An arginine on a strand of the DUF3247 family protein from Lysobacter offers a positive charge to the 93-residue minibinder examined here. The site around it combines exposed strands and loops with a short helical stretch of proline, valine and glycine.

Target sequence: MNPTAERVFTRPEDIEHLRGQIRELCEGAFVRLTLRDGDVQQGTVSARPQAQVFFGPDGEEGTNATVRLVDPAMDPVGATQREFWLDQIVRIERLDPP

Starting binder sequence: DVEFNNETTPIGDDTWNVVMSFTDDRTGKSYTNIMKITGAKDWSKAQQVIDLYQFIIYQMIKKGEFSFEKLKEKAKKLEEKRGVTIEQELIEN

The predicted pose of the binder on its target:
Amino acid sequence: MNPTAERVFTRPEDIEHLRGQIRELCEGAFVRLTLRDGDVQQGTVSARPQAQVFFGPDGEEGTNATVRLVDPAMDPVGATQREFWLDQIVRIERLDPP
Amino acid sequence: DVEFNNETTPIGDDTWNVVMSFTDDRTGKSYTNIMKITGAKDWSKAQQVIDLYQFIIYQMIKKGEFSFEKLKEKAKKLEEKRGVTIEQELIEN
């Protein structure tokens, strides 16, 4: 029933960290993401991530989330999205004006 | 601002039930869209479609152009572009 993830979280402090990331990733925000491998990605958040239950690689249930970015100038109907798991993200910068 | 809450449930190999709830804080209006998406072979593809559908609603609300008829038009184009079928019933609460 639940989808799978490479990593899942069960500890309250880890889940609170995910919630903090989710708070920074509102719909329409133009963001820069720094990933664990040092890669940097930019785009507009198409939908605020939702924390969900996933099965990890050992079959354990836990929490994670995904975010998708679109290019800011594209019509959503035709937009290409890049998907990121929140555990891959080490830094989130909001680039659009407040 | 627009806030969304989605409940997504697989009901077949490529078929998903989505209950999408959103509230436009500026007008105080709340909506529930009861959807069935067919043609998304896995969770990631389903989420891609759901995110774009949600973003369409978000943009329409931000521009003050939200209407059920316009949403249906955009959903039809999204179906064609993404190779999915989107059945929906939008309810204003």

At the start, binder helix 1 lies across the site and pairs its D51 with this arginine, target R68. Helix 2 meets the target around V77, and the binder's N-terminal loop reaches target E27 and Q50. All structures and outcomes are computed, and none is measured experimentally. Each trial is compared with the parent sequence, meaning the best design up to that point.

## Trial 1: position 59

The replacement is Q to Y at position 59, in helix 1, where the glutamine rests against target P76. It is predicted to be highly damaging. No reliable complex emerges, possibly because the rigid ring does not fit where the flexible glutamine does.

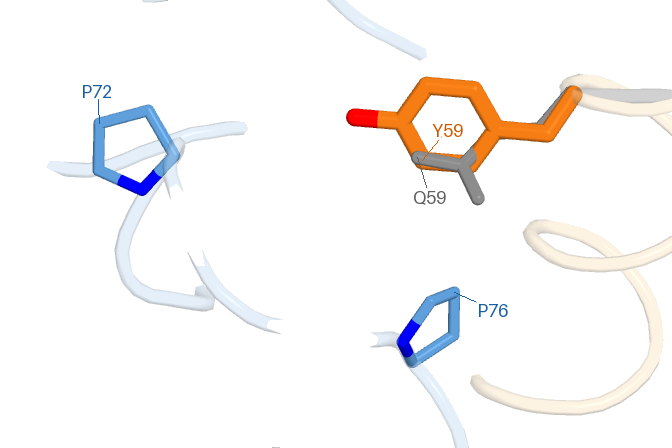
Q to Y at position 59, overlaid on the parent pose, with the old side chain in gray, the new one in orange and target P72 and P76 in blue. These views use one predicted model apiece and draw its polar contacts as dashes; the discussion ignores those that don't recur across predictions.

## Trial 2: positions 54 and 74

This trial combines Q to M at position 54 with K to E at position 74. Binder Q54, in helix 1, hydrogen-bonds to target E27, while K74, in helix 2, only grazes target D75 and V77. The variant scores far below the parent sequence and cannot be placed with confidence. Methionine cannot donate the hydrogen bond, and glutamate may repel target D75, so either could be responsible.

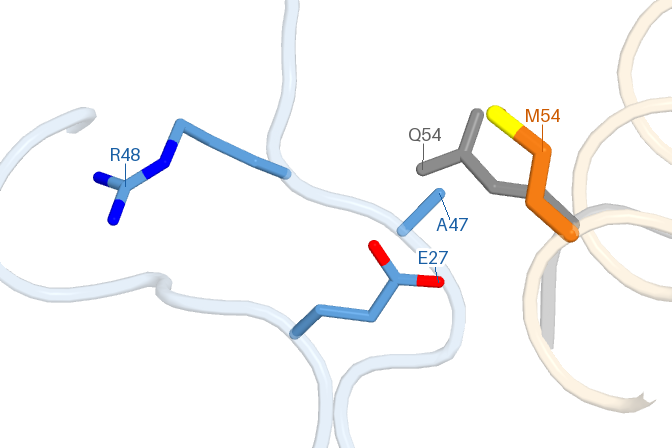
Q to M at position 54, with target E27, A47 and R48.

## Trial 3: position 51

Binder D51, which lies against target A47 and forms the salt bridge with R68, undergoes the replacement D to Q at position 51. The result is computed to be strongly unfavorable. With no dependable pose to inspect, the likeliest explanation is that the longer, neutral amide cannot substitute for a carboxylate opposite the arginine.

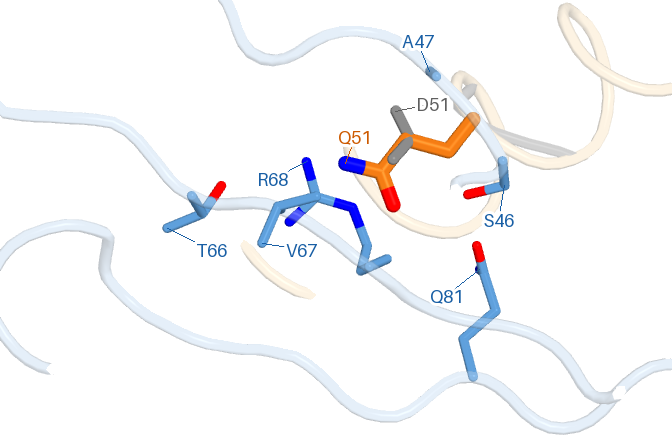
D to Q at position 51, overlaid on the parent pose, with target residues including S46, A47 and R68.

## Trial 4: position 52

L to V at position 52 shortens a helix 1 side chain that touches target Q81. This variant scores below the parent sequence. The valine contacts target P76 as well as Q81, and binder R82 gains hydrogen bonds to Q81 and the P76 backbone. However, binder I56 shifts from target P76 to V77, binder Q59 leaves P76, and binder K77 leaves V77. The smaller side chain appears to unsettle the surrounding packing.

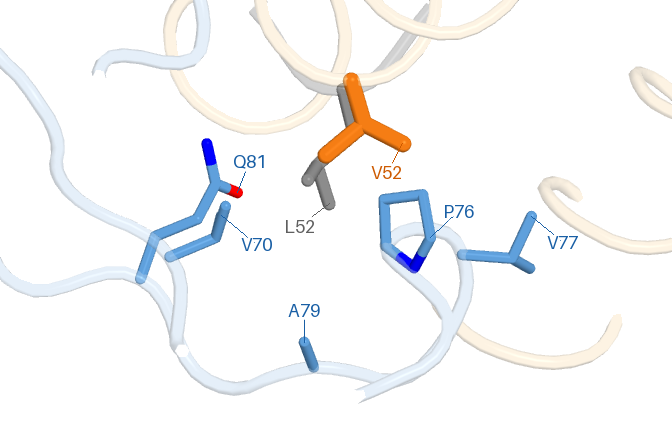
L to V at position 52, with target V70, P76, V77, A79 and Q81.

## Trial 5: positions 43 and 74

W to L at position 43 accompanies K to R at position 74. The helix 1 tryptophan nestles against target P3, Q52, F54 and T66, whereas the lysine has only glancing contact with target D75 and V77. Together they are predicted to be severely damaging, and the binder's placement becomes uncertain. Loss of the broad indole surface is the more plausible cause, although it is not tested alone.

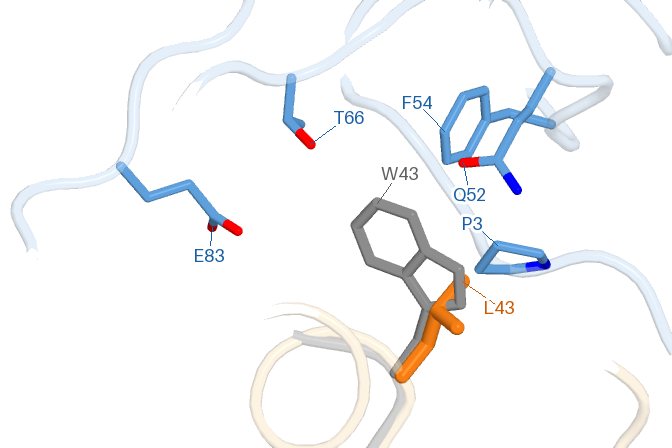
W to L at position 43, overlaid on the parent pose, with target P3, Q52, F54, T66 and E83.

## Trial 6: positions 6 and 74

The replacements are N to P at position 6 and K to Q at position 74. Binder N6, in the N-terminal loop, makes a backbone hydrogen bond to target Q50, and K74 skims target D75 and V77. The pair is computed to be favorable, and both enter the parent sequence.

The proline keeps the hydrogen bond and adds packing against target Q50, while the glutamine only brushes target V77. Elsewhere, binder E3 gains a salt bridge with target R48, and binder F55 a backbone hydrogen bond to target E27. Proline may stiffen the loop in a useful conformation, but the credit cannot be divided between the replacements.

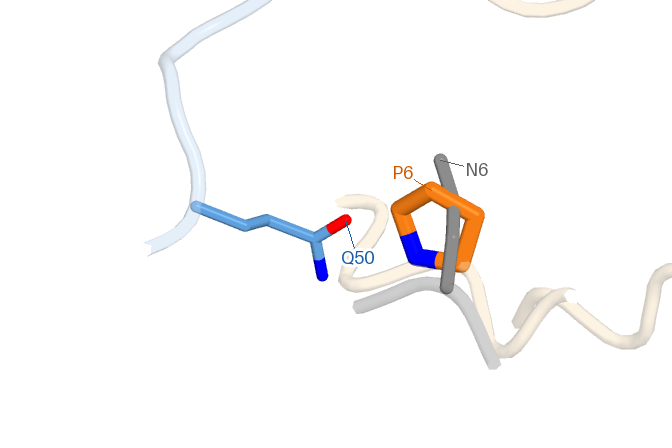
N to P at position 6, with target Q50.

## Trial 7: positions 44 and 58

Helix 1 receives S to D at position 44 and Y to A at position 58. In the parent sequence, the serine now scarcely reaches target E83, and the tyrosine covers target E27 and G28. The variant scores far below that parent and has no trustworthy pose. Aspartate may repel target E83, and alanine gives up the ring's packing surface; either or both could account for the drop.

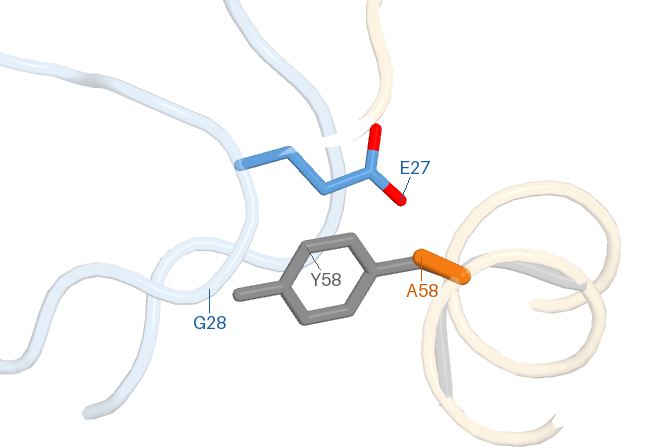
Y to A at position 58, overlaid on the parent pose, with target E27 and G28.

## Trial 8: positions 3 and 4

E to R at position 3 and F to L at position 4 alter the loop, where binder E3 pairs with target R48 and binder F4 leans on target E27. The combination is predicted to be very damaging, leaving no well-defined complex. Charge reversal beside target R48 is a likely cause, though removal of the aromatic ring may contribute.

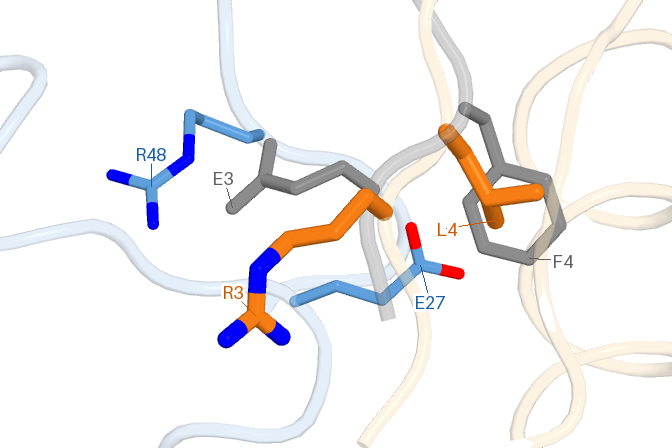
E to R at position 3 and F to L at position 4, overlaid on the parent pose, with target E27 and R48.

## Trial 9: position 81

K to R at position 81 changes a helix 2 residue that lies along target V77 and G78. Despite the conserved charge, it is computed to be strongly unfavorable. No reliable pose is available to explain this; perhaps the wider guanidinium group fits poorly against the target's short helix.

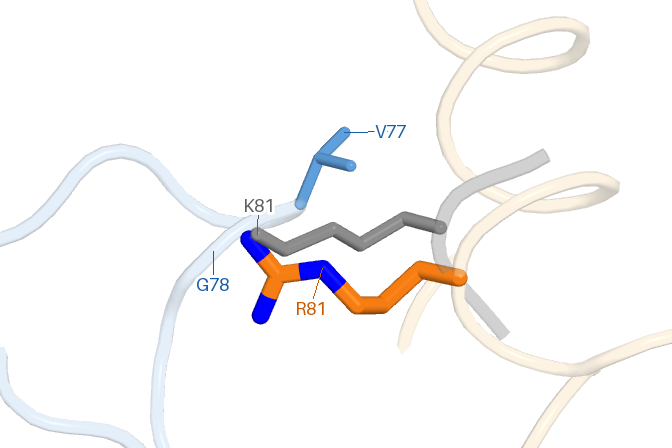
K to R at position 81, with target V77 and G78.

## Trial 10: positions 1 and 44

D to E at position 1 is paired with S to Q at position 44. Binder D1 has no lasting contact with the target, and S44 sits just within reach of target E83. The variant scores above the parent sequence and takes its place. Binder E1 forms a salt bridge with target R48, and Q44 hydrogen-bonds to target E83. Both longer side chains seem to span a gap, although this trial does not show which matters.

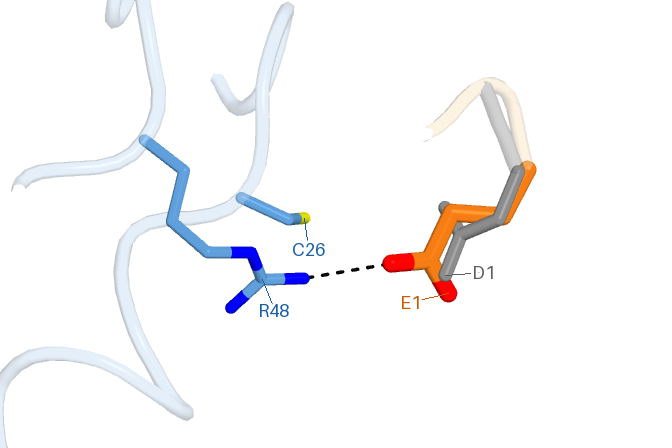
D to E at position 1, with target C26 and R48.

## Trial 11: position 44

Q to H at position 44 replaces the glutamine that hydrogen-bonds to target E83. It is predicted to be advantageous and is carried forward. Histidine retains that bond and also packs against target E83 and W85, while binder Q48 loses its backbone hydrogen bond to target Q81. The gain probably comes from a ring that provides both polar atoms and a flat packing face.

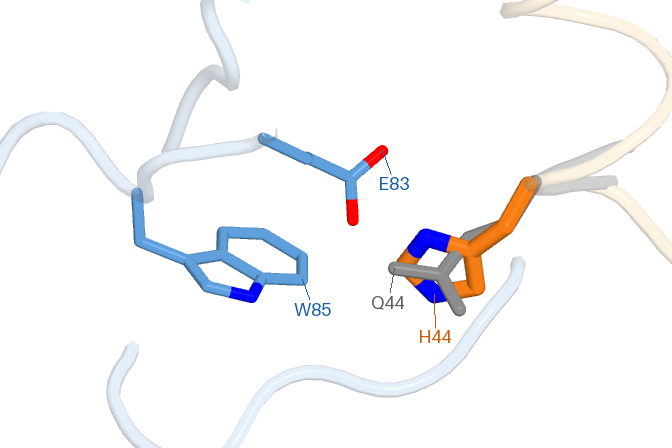
Q to H at position 44, with target E83 and W85.

## Trial 12: position 82

R to E at position 82 reverses the charge of a helix 2 residue that hydrogen-bonds to the backbone of target V77 and A79. The replacement is predicted to be tolerated, scoring about level with the parent sequence, which keeps its arginine.

The glutamate finds no stable partner on the target. Binder Q48 trades packing for a backbone hydrogen bond with target Q81, and binder D51 loses a hydrogen bond to target S46. Binder I56 moves from target P76 to V77, where binder Q74 also settles. Either the arginine's bonds add little, or the new contacts compensate.

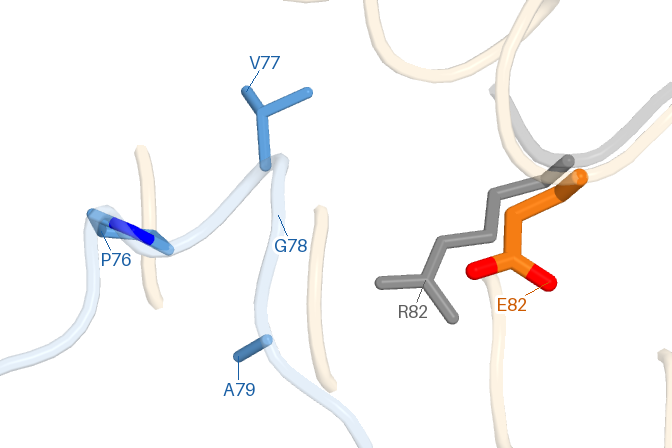
R to E at position 82, with target P76, V77, G78 and A79.

## Trial 13: positions 47 and 82

Here Q to D at position 47 joins R to M at position 82. Binder Q47, in helix 1, lightly touches target R68, and R82 bonds to the target backbone at V77 and A79. The variant scores far below the parent sequence.

Binder D47 gains a salt bridge with target R68, while M82 makes no persistent contact. Among other shifts, binder W43 leaves target T66, and binder Q48 stops packing against target Q81. Because trial 12 tolerates loss of the arginine, suspicion falls on the aspartate, which may compete with binder D51 for target R68. The contacts do not settle the matter.

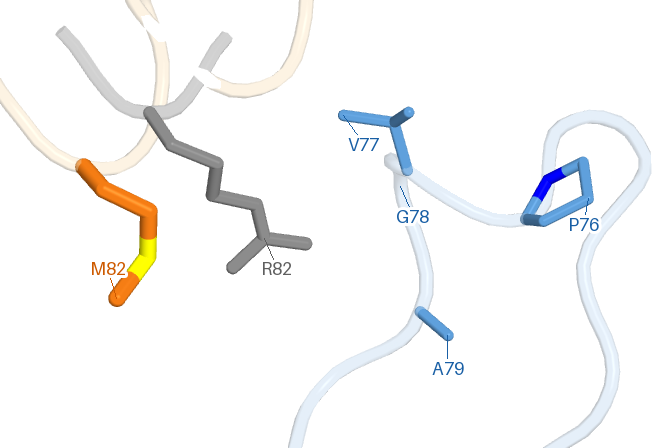
R to M at position 82, with target P76, V77, G78 and A79.

## Trial 14: positions 52 and 78

The replacements are L to I at position 52, which contacts target Q81, and L to R at position 78, in helix 2 and now only grazing target V77. They are computed to be highly unfavorable, with no convincing placement. Isoleucine is beta-branched like the valine of trial 4, and arginine brings charge toward a nonpolar residue, so both may contribute.

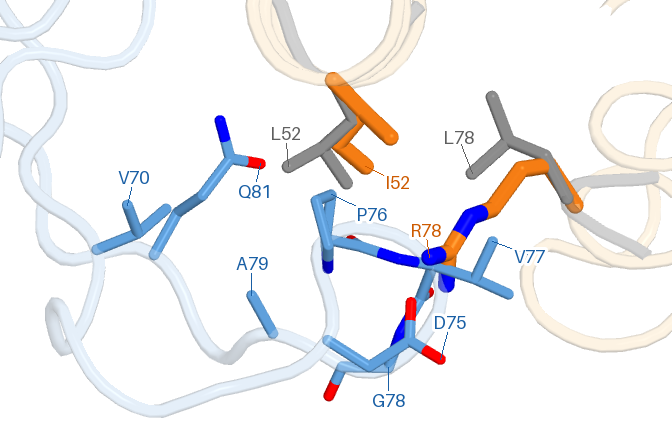
L to I at position 52 and L to R at position 78, overlaid on the parent pose, with target residues including P76, V77 and Q81.

## Trial 15: positions 51 and 52

D to E at position 51 comes with L to W at position 52. The aspartate engages target S46, A47 and R68, and the leucine abuts target Q81. This pair is predicted to be severely damaging, and the arrangement of the complex is unresolved. Enlarging adjacent side chains may crowd helix 1 away from the target.

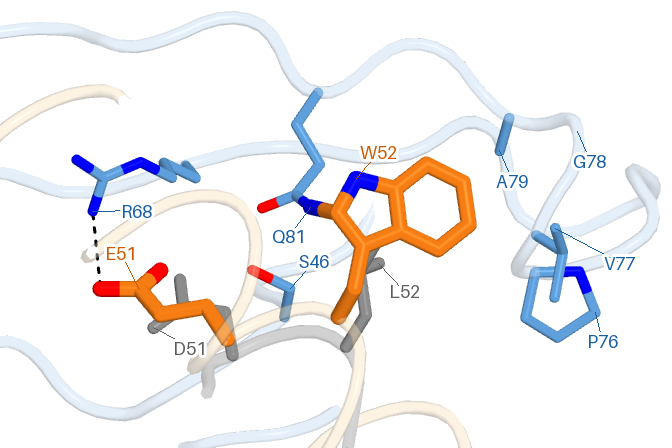
D to E at position 51 and L to W at position 52, with target residues including S46, R68, P76 and Q81.

## Trial 16: position 1

E to D at position 1 restores the starting residue where glutamate pairs with target R48. The reversion is computed to be roughly neutral, and the parent sequence retains E1. Aspartate loses the salt bridge and merely brushes target C26. That bridge therefore seems dispensable, which suggests that position 44 supplies the gain in trial 10.

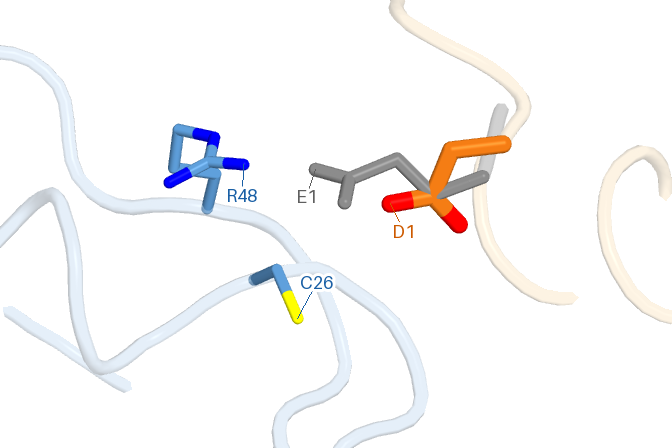
E to D at position 1, with target C26 and R48.

## Trial 17: positions 51 and 77

D to E at position 51 is combined with K to M at position 77. Binder D51 hydrogen-bonds to target S46 and contacts A47 and R68, while K77, in helix 2, rests on target V77. The variant scores far below the parent sequence.

Glutamate preserves the packing and salt bridge, and methionine still meets target V77. However, the hydrogen bond to target S46 disappears, as does that between binder Q54 and target E27. The longer acid may displace this polar network, in keeping with trial 15, although neither trial isolates it.

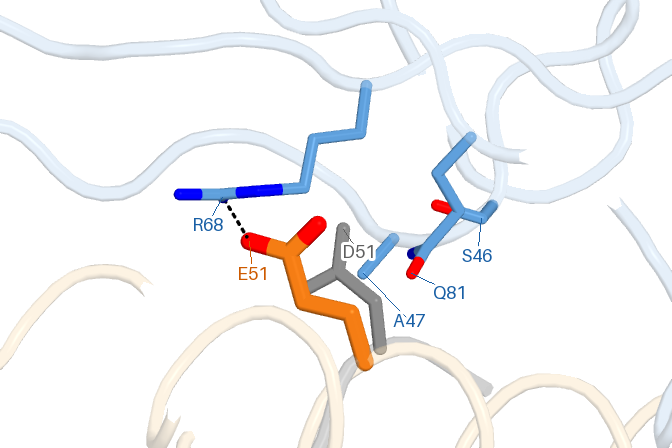
D to E at position 51, with target S46, A47, R68 and Q81.

## The resulting design

The best design is that of trial 11, which scores far above the start and has a confidently predicted interface. It carries D to E at position 1, N to P at position 6, S to H at position 44 and K to Q at position 74.

Final binder sequence: EVEFNPETTPIGDDTWNVVMSFTDDRTGKSYTNIMKITGAKDWHKAQQVIDLYQFIIYQMIKKGEFSFEKLKEQAKKLEEKRGVTIEQELIEN

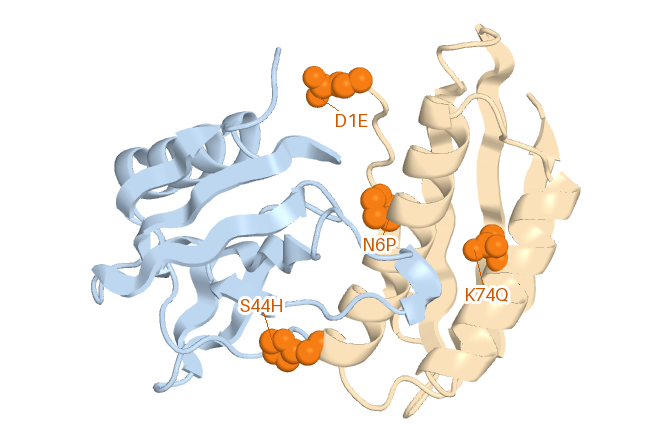
The final complex, with the target in pale blue, the binder in pale orange and side chains that differ from the start as orange spheres.

## What the predictions favor

Binder helix 1 carries most of the modelled interface. Single replacements favor aspartate at position 51 opposite target R68, histidine at 44 against target E83 and W85, leucine at 52 beside target Q81, and glutamine over tyrosine at 59. Paired replacements suggest, less firmly, keeping large aromatics at positions 43 and 58 and a hydrogen-bond donor at 54. Binder F55 lies against target T44, S46, V70 and P76 but is never varied.

In the binder loop, the predictions favor an acid at position 3 facing target R48, phenylalanine at 4 and proline at 6, again on paired evidence. In helix 2 they favor lysine over arginine at 81, while positions 1 and 82 appear more permissive. The changes to avoid are neutralizing or lengthening the acid at 51, beta-branching at 52, adding bulk beside the target's short helix, and placing like charges opposite target R48 or E83.